# Substitutions in a nanobody against a DUF1330 domain-containing protein

The target is a DUF1330 domain-containing protein from Bacteroidota.

Target sequence, possibly a single domain: MKKLLLLLIILFGCSTQSSKNKVGMQFLLDVKYQQKYENAYQEYRENIAPILNGAEMYIAKIDGNGVQGANYINLVTAKNEEHLNSVLEEVLKSKYHSEYHLKIGKEKGDVIVISTVRFEFK

Starting nanobody, numbered sequentially along the chain: QVQLQESGGGLVQAGGSLRLSCAASGQTSIVDNMGWFRQAPGKEREFVALIEVFWGDTYYADSVQGRFTISRDNAETTVYLQMNSLKPEDTAVYYCAAGRGPNARRASEFPYWGQGTQVTVSS

Computed backbone of the complex, before any changes:
């Protein structure tokens, strides 16, 4: 918790000076096969781009030791909560979300979600 | 607002199985986690199982690990709890819960609850 909170504060403190009322969702991930995950994410990101509707989605590799073994961040940001929820719902229902989970070995435990956090830019 | 409706409770002999269902309605797009808690008479409500909506990760209390399975169907508004190898100590009112945020294993972290369904396991 403390290391996760510190990481969030550092990342968003640097990037949020120009934003107000934007929101986001962060997933901390424990990824077993890092290159496989990154390759699958790149294809996934390209496929879902048309349904992001102006929302932004990124991954970042955690430098050093993350909370409970987390080594990646998956981050989604949107202009407000309604926008975020709508995009997440559309992505969740898309074939690309299930194809991505298959490619990264989600059912095999190759990617584990350590935490999920919703946040608002101040 | 999210409304939760449980079903599937009942009386079963020890060693038997039951499947609980929880149908969610309303603003379900704001739900990050859905799960099950249970409360036996005279005890505090305790965590049983949780499923994270977006990634599908599942979490279980130690007392039910390997016997209970939480799942969510493709219709995306119903969560199930398959309970196998039931024991008399599993007797409780089972509550469906829905909420947001990390580490949602404590009852205080869930804003939405069903009314509960009774599960009774006879010896």
């Amino acid at each position: 918790m403390k290391k996760l909170l510190l990481l969030l504060i550092i990342l968003f403190g640097c990037s949020t000076q120009s934003s107000k009322n934007k929101v986001g969702m962060q997933f901390l991930l424990d990824v077993k096969y890092q290159q496989k995950y990154e390759n699958a994410y790149q294809e996934y990101r390209e496929n879902i781009a048309p349904i992001l509707n102006g929302a932004e989605m990124y991954i970042a590799k955690i430098d050093g030791n993350g909370v409970q073994g987390a080594n990646y961040i998956n981050l989604v940001t949107a202009k407000n909560e309604e926008h975020l929820n709508s995009v997440l719902e559309e992505v969740l229902k898309s074939k690309y979300h299930s194809e991505y989970h298959l490619k990264i070995g989600k059912e095999k435990g190759d990617v584990i979600v350590i935490s999920t956090v919703r946040f608002e830019f101040k | 607002q999210v409304q939760l409706q449980e079903s599937g409770g009942g009386l079963v002999q020890a060693g038997g199985s039951l499947r609980l269902s929880c149908a969610a309605s309303g603003q379900t797009s704001i739900v990050d986690n859905m799960g099950w808690f249970r409360q036996a008479p005279g005890k505090e409500r305790e965590f049983v199982a949780l499923i994270e909506v977006f990634w599908g990760d599942t979490y279980y209390a130690d007392s039910v690990q390997g016997r209970f399975t939480i799942s969510r169907d493709n219709a995306e508004t119903t969560v199930y709890l398959q309970m196998n190898s039931l024991k008399p100590e599993d007797t409780a009112v089972y509550y469906c819960a829905a909420g947001r945020g990390p580490n949602a294993r404590r009852a205080s972290e869930f804003p939405y609850w069903g009314q509960g369904t009774q599960v009774t396991v006879s010896s």

All structures and binding outcomes here are computational predictions, and none has been measured.

## Round 1: aspartate 57 to leucine

The binder's Asp57, in CDR2, forms a salt bridge with target Lys106 and rests against target Val113, hydrogen bonding to its backbone. Changing it to leucine is expected to reduce affinity, so the starting design remains the running best. The variant has no reliable pose. Leucine may be a poor fit beside a charged amine and a polar backbone.

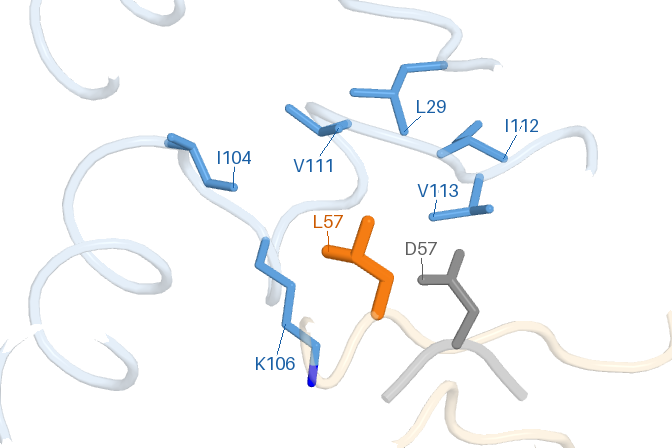
Aspartate 57 to leucine near target Lys106 and Val113, with the old side chain gray, the new one orange and target residues blue. These views use one predicted model apiece and draw its polar contacts as dashes; the text follows the consensus of the predictions, so the two can differ.

## Round 2: phenylalanine 54 to valine, aspartate 57 to threonine

Binder Phe54, in CDR2, sits against target Phe27, Leu88, Val91, Leu92 and His97, while Asp57 pairs with Lys106. With valine and threonine in their places, predicted affinity is about the same, and neither is kept.

Val54 retains Phe27 and a backbone hydrogen bond to His97, Thr57 only grazes Lys106 and Val113, and binder Trp55 gains target Ile104. The contacts do not explain why so much loss is tolerated.

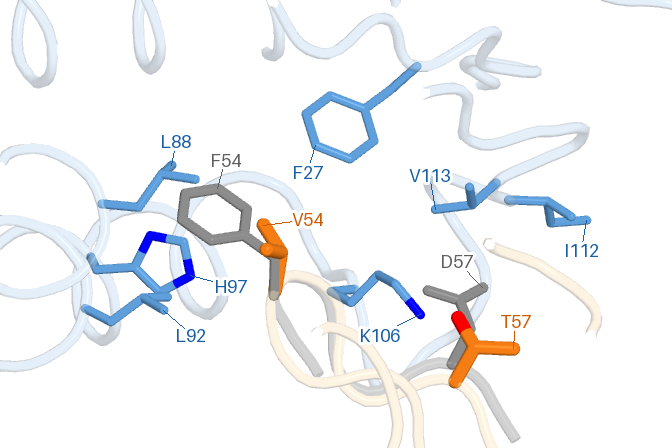
Phenylalanine 54 to valine and aspartate 57 to threonine, with target Phe27, His97, Lys106 and Val113.

## Round 3: isoleucine 30 to leucine, glutamate 52 to valine

The binder's Ile30, in CDR1, brushes target Asn85 and Arg118, and its Glu52, in CDR2, brushes Phe27 and Thr116. Substituting leucine and valine leaves the modelled interface about level, and the running best stands. Leu30 just reaches Asn85 and Val52 just reaches Thr116, so marginal contacts seem to have been traded for equally marginal ones.

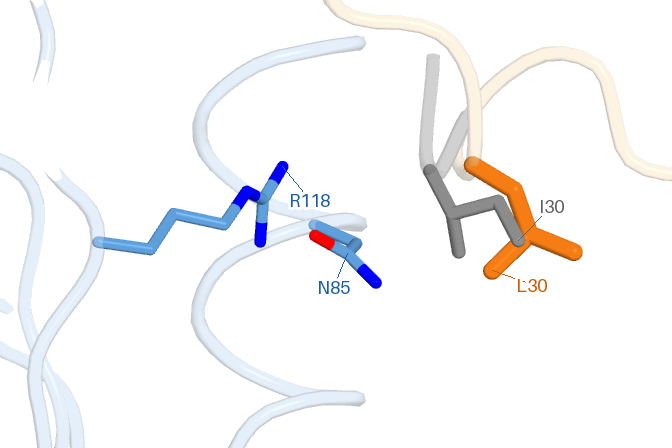
Isoleucine 30 to leucine, with target Asn85 and Arg118.

## Round 4: valine 53 to glutamate, arginine 100 to threonine

Binder Val53, in CDR2, lightly touches target Leu92. Binder Arg100, in CDR3, makes a salt bridge with target Glu81 and lies against Arg118 despite their like charges. The glutamate and threonine variant is less likely to bind, by the model, and is dropped.

Its pose is uncertain. A charge beside hydrophobic Leu92 could be responsible, as could the loss of arginine's long reach.

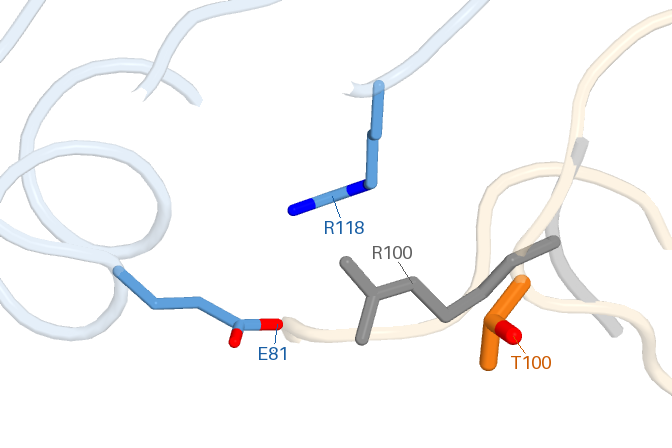
Arginine 100 to threonine, laid onto the earlier design's pose, with target Glu81 and Arg118.

## Round 5: tryptophan 55 to glycine, aspartate 57 to asparagine

In CDR2, binder Trp55 lies among target Phe27, Leu29, Asn74, Tyr100, Lys106 and Val113, close to Asp57's salt bridge. With glycine at 55 and asparagine at 57, the modelled interface deteriorates, and the pair is discarded.

No dependable pose emerges. Glycine would empty a largely hydrophobic pocket and asparagine removes a charge, so both may contribute.

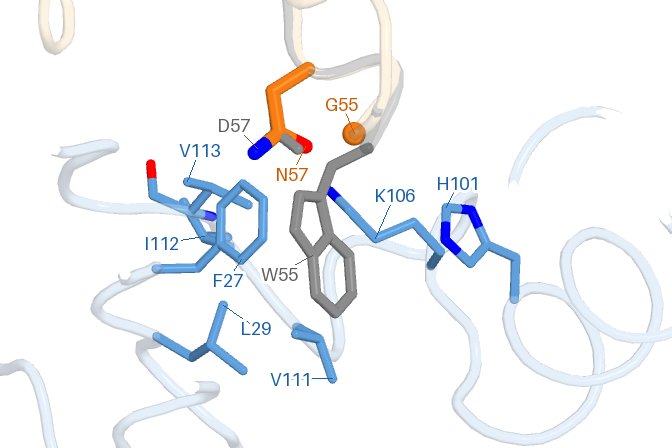
Tryptophan 55 to glycine and aspartate 57 to asparagine, laid onto the earlier design's pose, with target Phe27, Leu29, Lys106 and Val113.

## Round 6: aspartate 32 to glutamine

The binder's Asp32, in CDR1, rests against target Arg118 and forms a salt bridge with it. Glutamine here is expected to reduce affinity and is not kept. The model cannot place the variant with confidence. A longer, neutral side chain probably partners Arg118 poorly, especially with the binder's own positive Arg100 nearby.

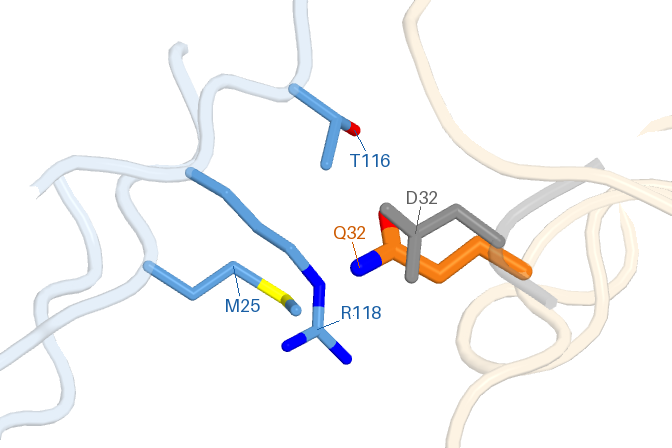
Aspartate 32 to glutamine, with target Met25, Thr116 and Arg118.

## Round 7: isoleucine 30 to phenylalanine, proline 102 to serine

Binder Ile30 hardly reaches target Asn85 and Arg118, and Pro102, in CDR3, only skims Ser115 and Thr116. Together, phenylalanine and serine are expected to enhance affinity, and this variant becomes the running best.

Phe30 lies against the target's helical Glu81 and Asn85, while Ser102 makes a backbone-to-backbone hydrogen bond with Thr116, on a strand. The ring offers more surface, and serine has the backbone NH that proline lacks. Either could account for the gain.

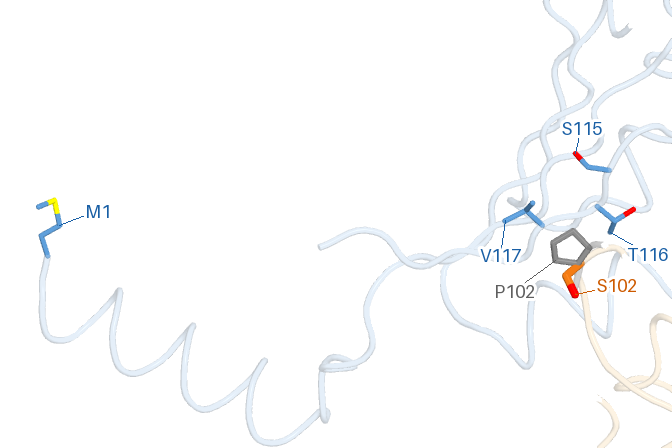
Proline 102 to serine, with target Ser115, Thr116 and Val117.

## Round 8: tryptophan 55 to phenylalanine, serine 102 to proline

Binder Trp55 occupies the pocket around target Phe27 and Tyr100, and Ser102 bonds to the Thr116 backbone. When they become phenylalanine and proline, the modelled interface deteriorates sharply. The running best is unchanged.

There is no trustworthy pose to inspect. Phenylalanine has no polar group to offer target Asn74 or Tyr100, and proline cannot donate a backbone hydrogen bond, but their effects cannot be separated.

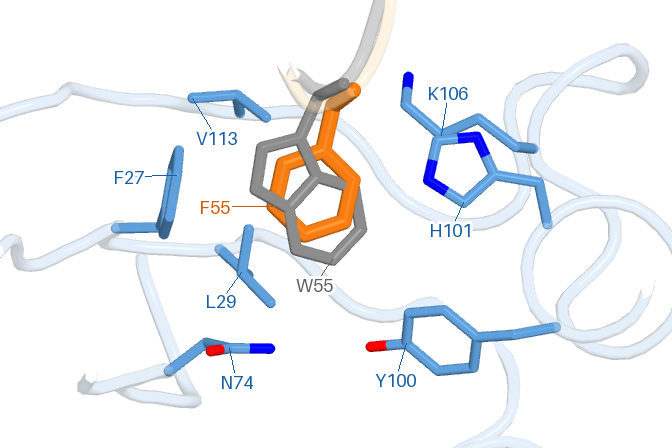
Tryptophan 55 to phenylalanine, with target Phe27, Leu29, Asn74 and Tyr100.

## Round 9: phenylalanine 30 to isoleucine, aspartate 57 to asparagine

The binder's Phe30 contacts target Glu81 and Asn85, and its Asp57 engages Lys106 and Val113. Restoring isoleucine while introducing asparagine makes binding less likely, by the model, so both are set aside. The pose is unresolved. Because ring packing and a charge disappear together, this round does not establish the value of Phe30.

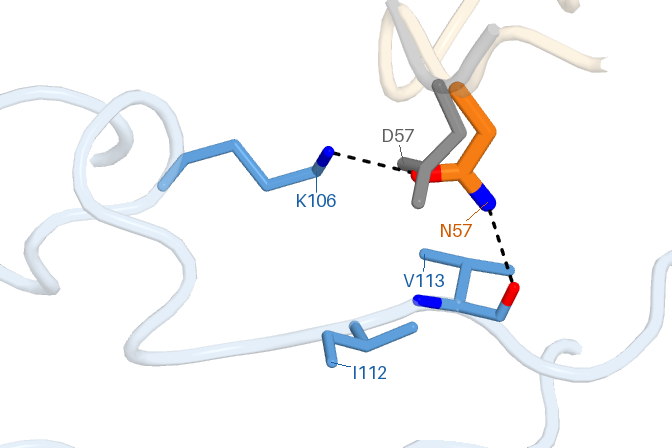
Aspartate 57 to asparagine, with target Lys106, Ile112 and Val113.

## Round 10: valine 53 to isoleucine

Binder Val53 makes only glancing contact with target Leu92. Isoleucine brings no real change in predicted affinity, and valine stays. Ile53 touches Leu92 just as lightly, suggesting that one extra carbon is too little to build useful packing here.

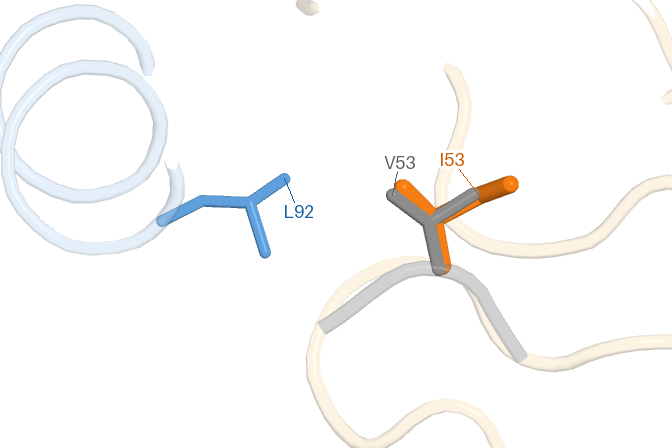
Valine 53 to isoleucine, with target Leu92.

## Round 11: serine 29 to glycine, phenylalanine 54 to serine

Binder Ser29, in CDR1, grazes target Asn85 and Glu89, while Phe54 sits in the hydrophobic patch of Phe27, Leu88, Val91 and Leu92. Glycine and serine, respectively, are expected to reduce affinity and are not carried forward.

The variant lacks a convincing pose. Since valine was tolerated at 54 in round 2, the patch may need hydrophobic character more than a ring. Glycine could also loosen CDR1.

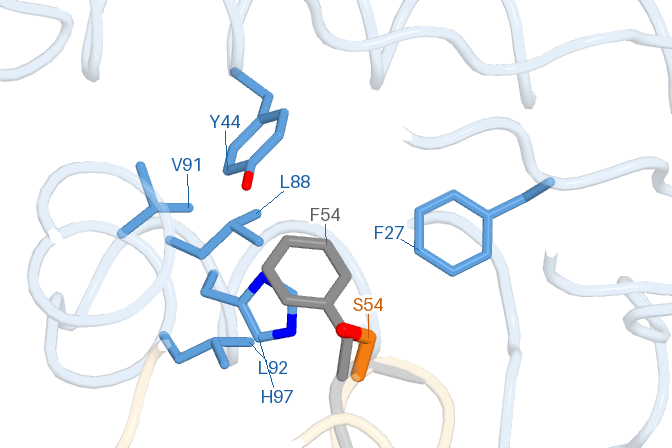
Phenylalanine 54 to serine, with target Phe27, Leu88, Val91 and Leu92.

## Round 12: tyrosine 59 to isoleucine, glycine 101 to leucine

The binder's Tyr59, in CDR2, hydrogen bonds to the backbone of target Val113, and Gly101, in CDR3, skims Thr116. With isoleucine and leucine, the design is about as likely to bind as before, by the model, and the running best holds.

Leu101 nestles against target Met25, Thr116, Val117 and Arg118, but Ile59 has no stable contact. Binder Asp57 and Ser102 lose their hydrogen bonds to the target backbone, and Trp55 leaves Asn74. Gains and losses may roughly cancel.

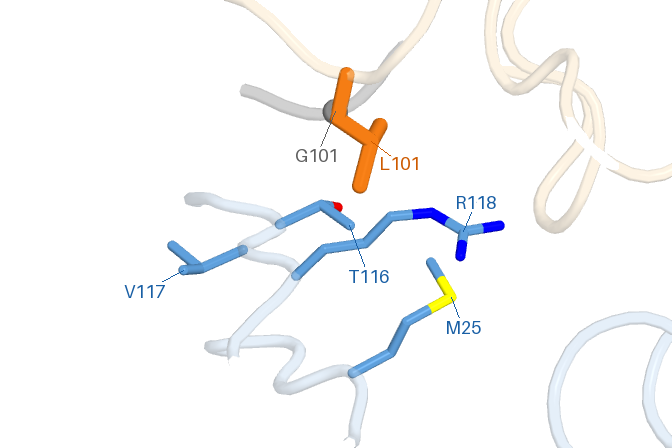
Glycine 101 to leucine, with target Met25, Thr116, Val117 and Arg118.

## Round 13: aspartate 57 to tyrosine, serine 102 to threonine

Binder Asp57 pairs with target Lys106, and Ser102 bonds to Thr116 through its backbone. The modelled interface deteriorates with tyrosine and threonine in these positions, and neither is retained. No pose is well supported. A bulky, neutral ring may crowd the space by Lys106 and Val113, though threonine's branch could also matter.

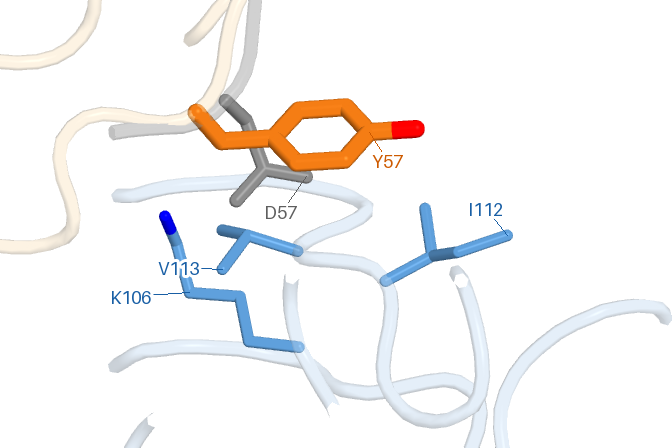
Aspartate 57 to tyrosine, with target Lys106, Ile112 and Val113.

## Round 14: aspartate 57 to asparagine

This time binder Asp57, with its contacts to target Lys106 and Val113, becomes asparagine on its own. The substitution is expected to reduce affinity, so aspartate stays.

Asn57 keeps the Val113 contacts but offers Lys106 a hydrogen bond in place of a salt bridge. Elsewhere, binder Trp55 gains target Ile104 and binder Arg100 stops packing against Arg118. With shape nearly conserved, the charge appears useful, although round 2 suggests it is not indispensable. Asparagine alone might account for the declines in rounds 5 and 9.

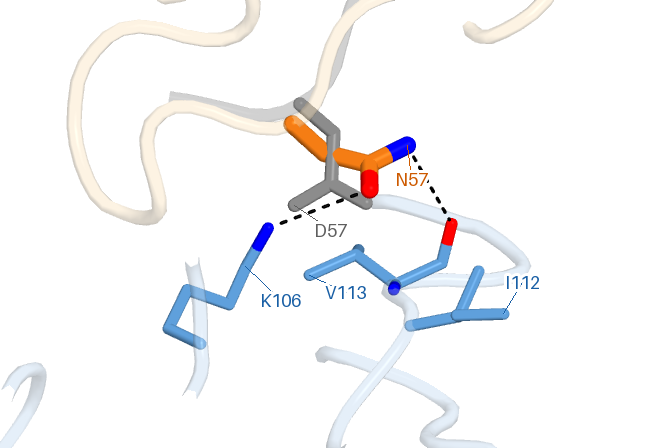
Aspartate 57 to asparagine, with target Lys106, Ile112 and Val113.

## Round 15: tyrosine 59 to glutamine, serine 102 to aspartate

Binder Tyr59 and Ser102 hydrogen bond to the target backbone at Val113 and Thr116, respectively. Predicted affinity holds roughly steady with glutamine and aspartate, and the running best is retained.

Gln59 makes no lasting contact, and binder Arg100 loses its packing with Arg118. Asp102 preserves the backbone bond and adds packing against Ser115 and Thr116. As in round 12, Tyr59 seems replaceable, though its partner substitution may be compensating.

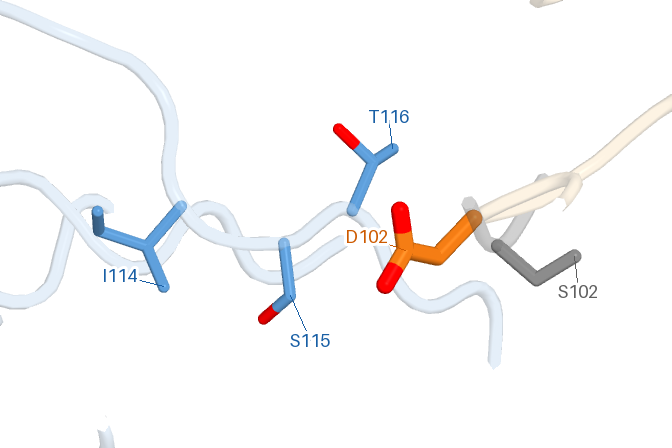
Serine 102 to aspartate, with target Ile114, Ser115 and Thr116.

## Round 16: serine 29 to tyrosine, tryptophan 55 to tyrosine

The binder's Ser29 scarcely touches target Asn85 and Glu89, while Trp55 fills its pocket, packing against residues that include Asn74 and Tyr100. Tyrosine at both positions is expected to enhance affinity greatly, giving a new running best.

Tyr55 still packs against target Phe27, Leu29, Tyr100, Lys106 and Val113, and now hydrogen bonds to Asn74 and Tyr100. A ring tipped with a hydroxyl plausibly suits a greasy pocket with polar partners. Tyr29 only brushes Glu89, but neighboring Phe30 gains target Leu88, Glu89 and Leu92. CDR1 may therefore be better seated too, and neither substitution can take sole credit.

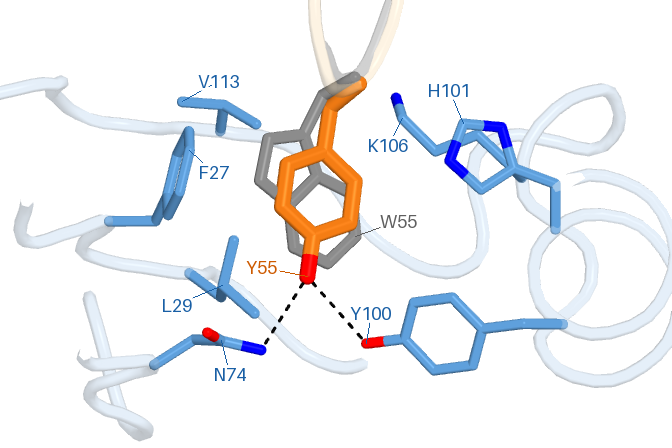
Tryptophan 55 to tyrosine, with target Phe27, Leu29, Asn74 and Tyr100.

## Round 17: glycine 101 to arginine

Binder Gly101 lies just within reach of target Thr116 and Arg118. With arginine there, the design is far less likely to bind, by the model, and glycine is kept.

The pose shifts, and Arg101 finds no steady partner. Binder Asp32 loses its packing with Arg118, Arg100 its packing with Glu81, and Ser102 its bond to Thr116. Leucine was accommodated in round 12, so repulsion from target Arg118 seems a likelier cause than bulk alone.

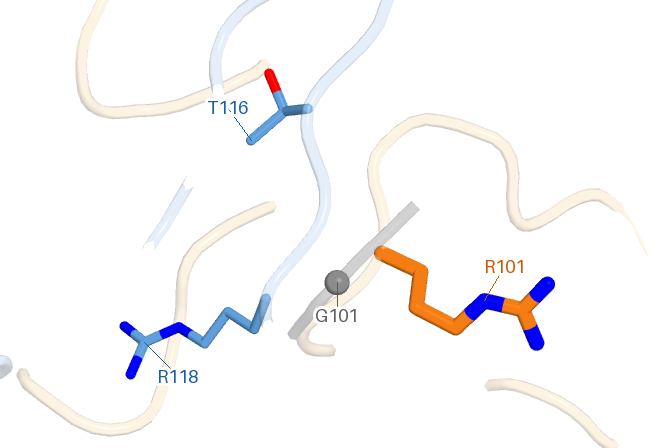
Glycine 101 to arginine, with target Thr116 and Arg118.

## Round 18: glutamate 109 to aspartate

The binder's Glu109, in CDR3, has no consistent contact with the target. On shortening it to aspartate, the modelled interface improves, and the variant becomes the running best.

Asp109 does not engage the target either. Binder Arg100 even loses its packing and salt bridge with Glu81, and Ser102 its backbone bond to Thr116. These contacts do not explain the gain, though a change in loop shape is possible.

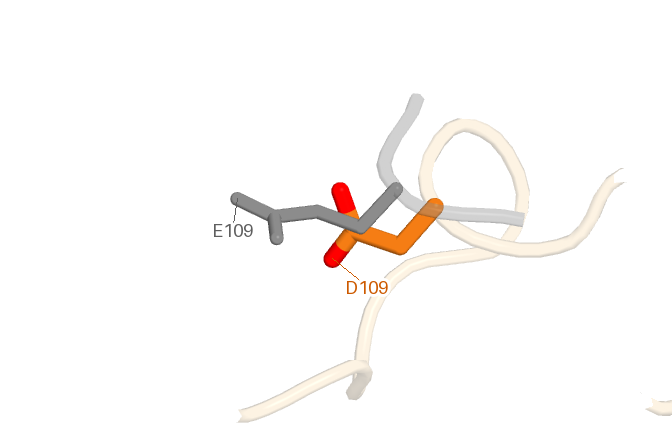
Glutamate 109 to aspartate, with no target residue close enough to be drawn.

## The final design

The best design overall comes from round 18: QVQLQESGGGLVQAGGSLRLSCAASGQTYFVDNMGWFRQAPGKEREFVALIEVFYGDTYYADSVQGRFTISRDNAETTVYLQMNSLKPEDTAVYYCAAGRGSNARRASDFPYWGQGTQVTVSS

It carries serine 29 to tyrosine, isoleucine 30 to phenylalanine, tryptophan 55 to tyrosine, proline 102 to serine and glutamate 109 to aspartate. It is far more likely to bind than the starting nanobody, by the model, although confidence in the interface is moderate. In this structure, binder Tyr29 packs against and hydrogen bonds to target Glu89, while binder Arg100 and Ser102 both hydrogen bond to target Arg118.

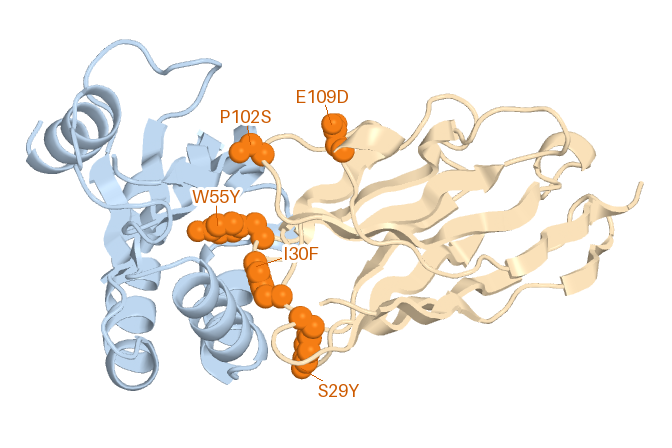
The whole final complex, with the target pale blue, the binder pale orange and side chains that differ from the start as orange spheres.

## What this target wants from a binder

In CDR2, the predictions favor a hydrophobic residue at 54 against target Phe27, Leu88 and Val91, tyrosine at 55 to combine packing with hydrogen bonds to Asn74 and Tyr100, and aspartate at 57 beside Lys106. In CDR1, they favor aromatic rings at 29 and 30 along the target helix bearing Glu89 and Leu92, and aspartate at 32 facing Arg118. In CDR3, the favored design has arginine at 100, serine at 102 and, for unclear reasons, aspartate at 109. The preferences at 29, 30, 54, 55, 100 and 102 rest on paired substitutions and are less certain individually.

The predictions argue most directly against arginine at 101, glutamine at 32, and leucine or asparagine at 57. More tentatively, they disfavor glycine or phenylalanine at 55, serine at 54 and glutamate at 53.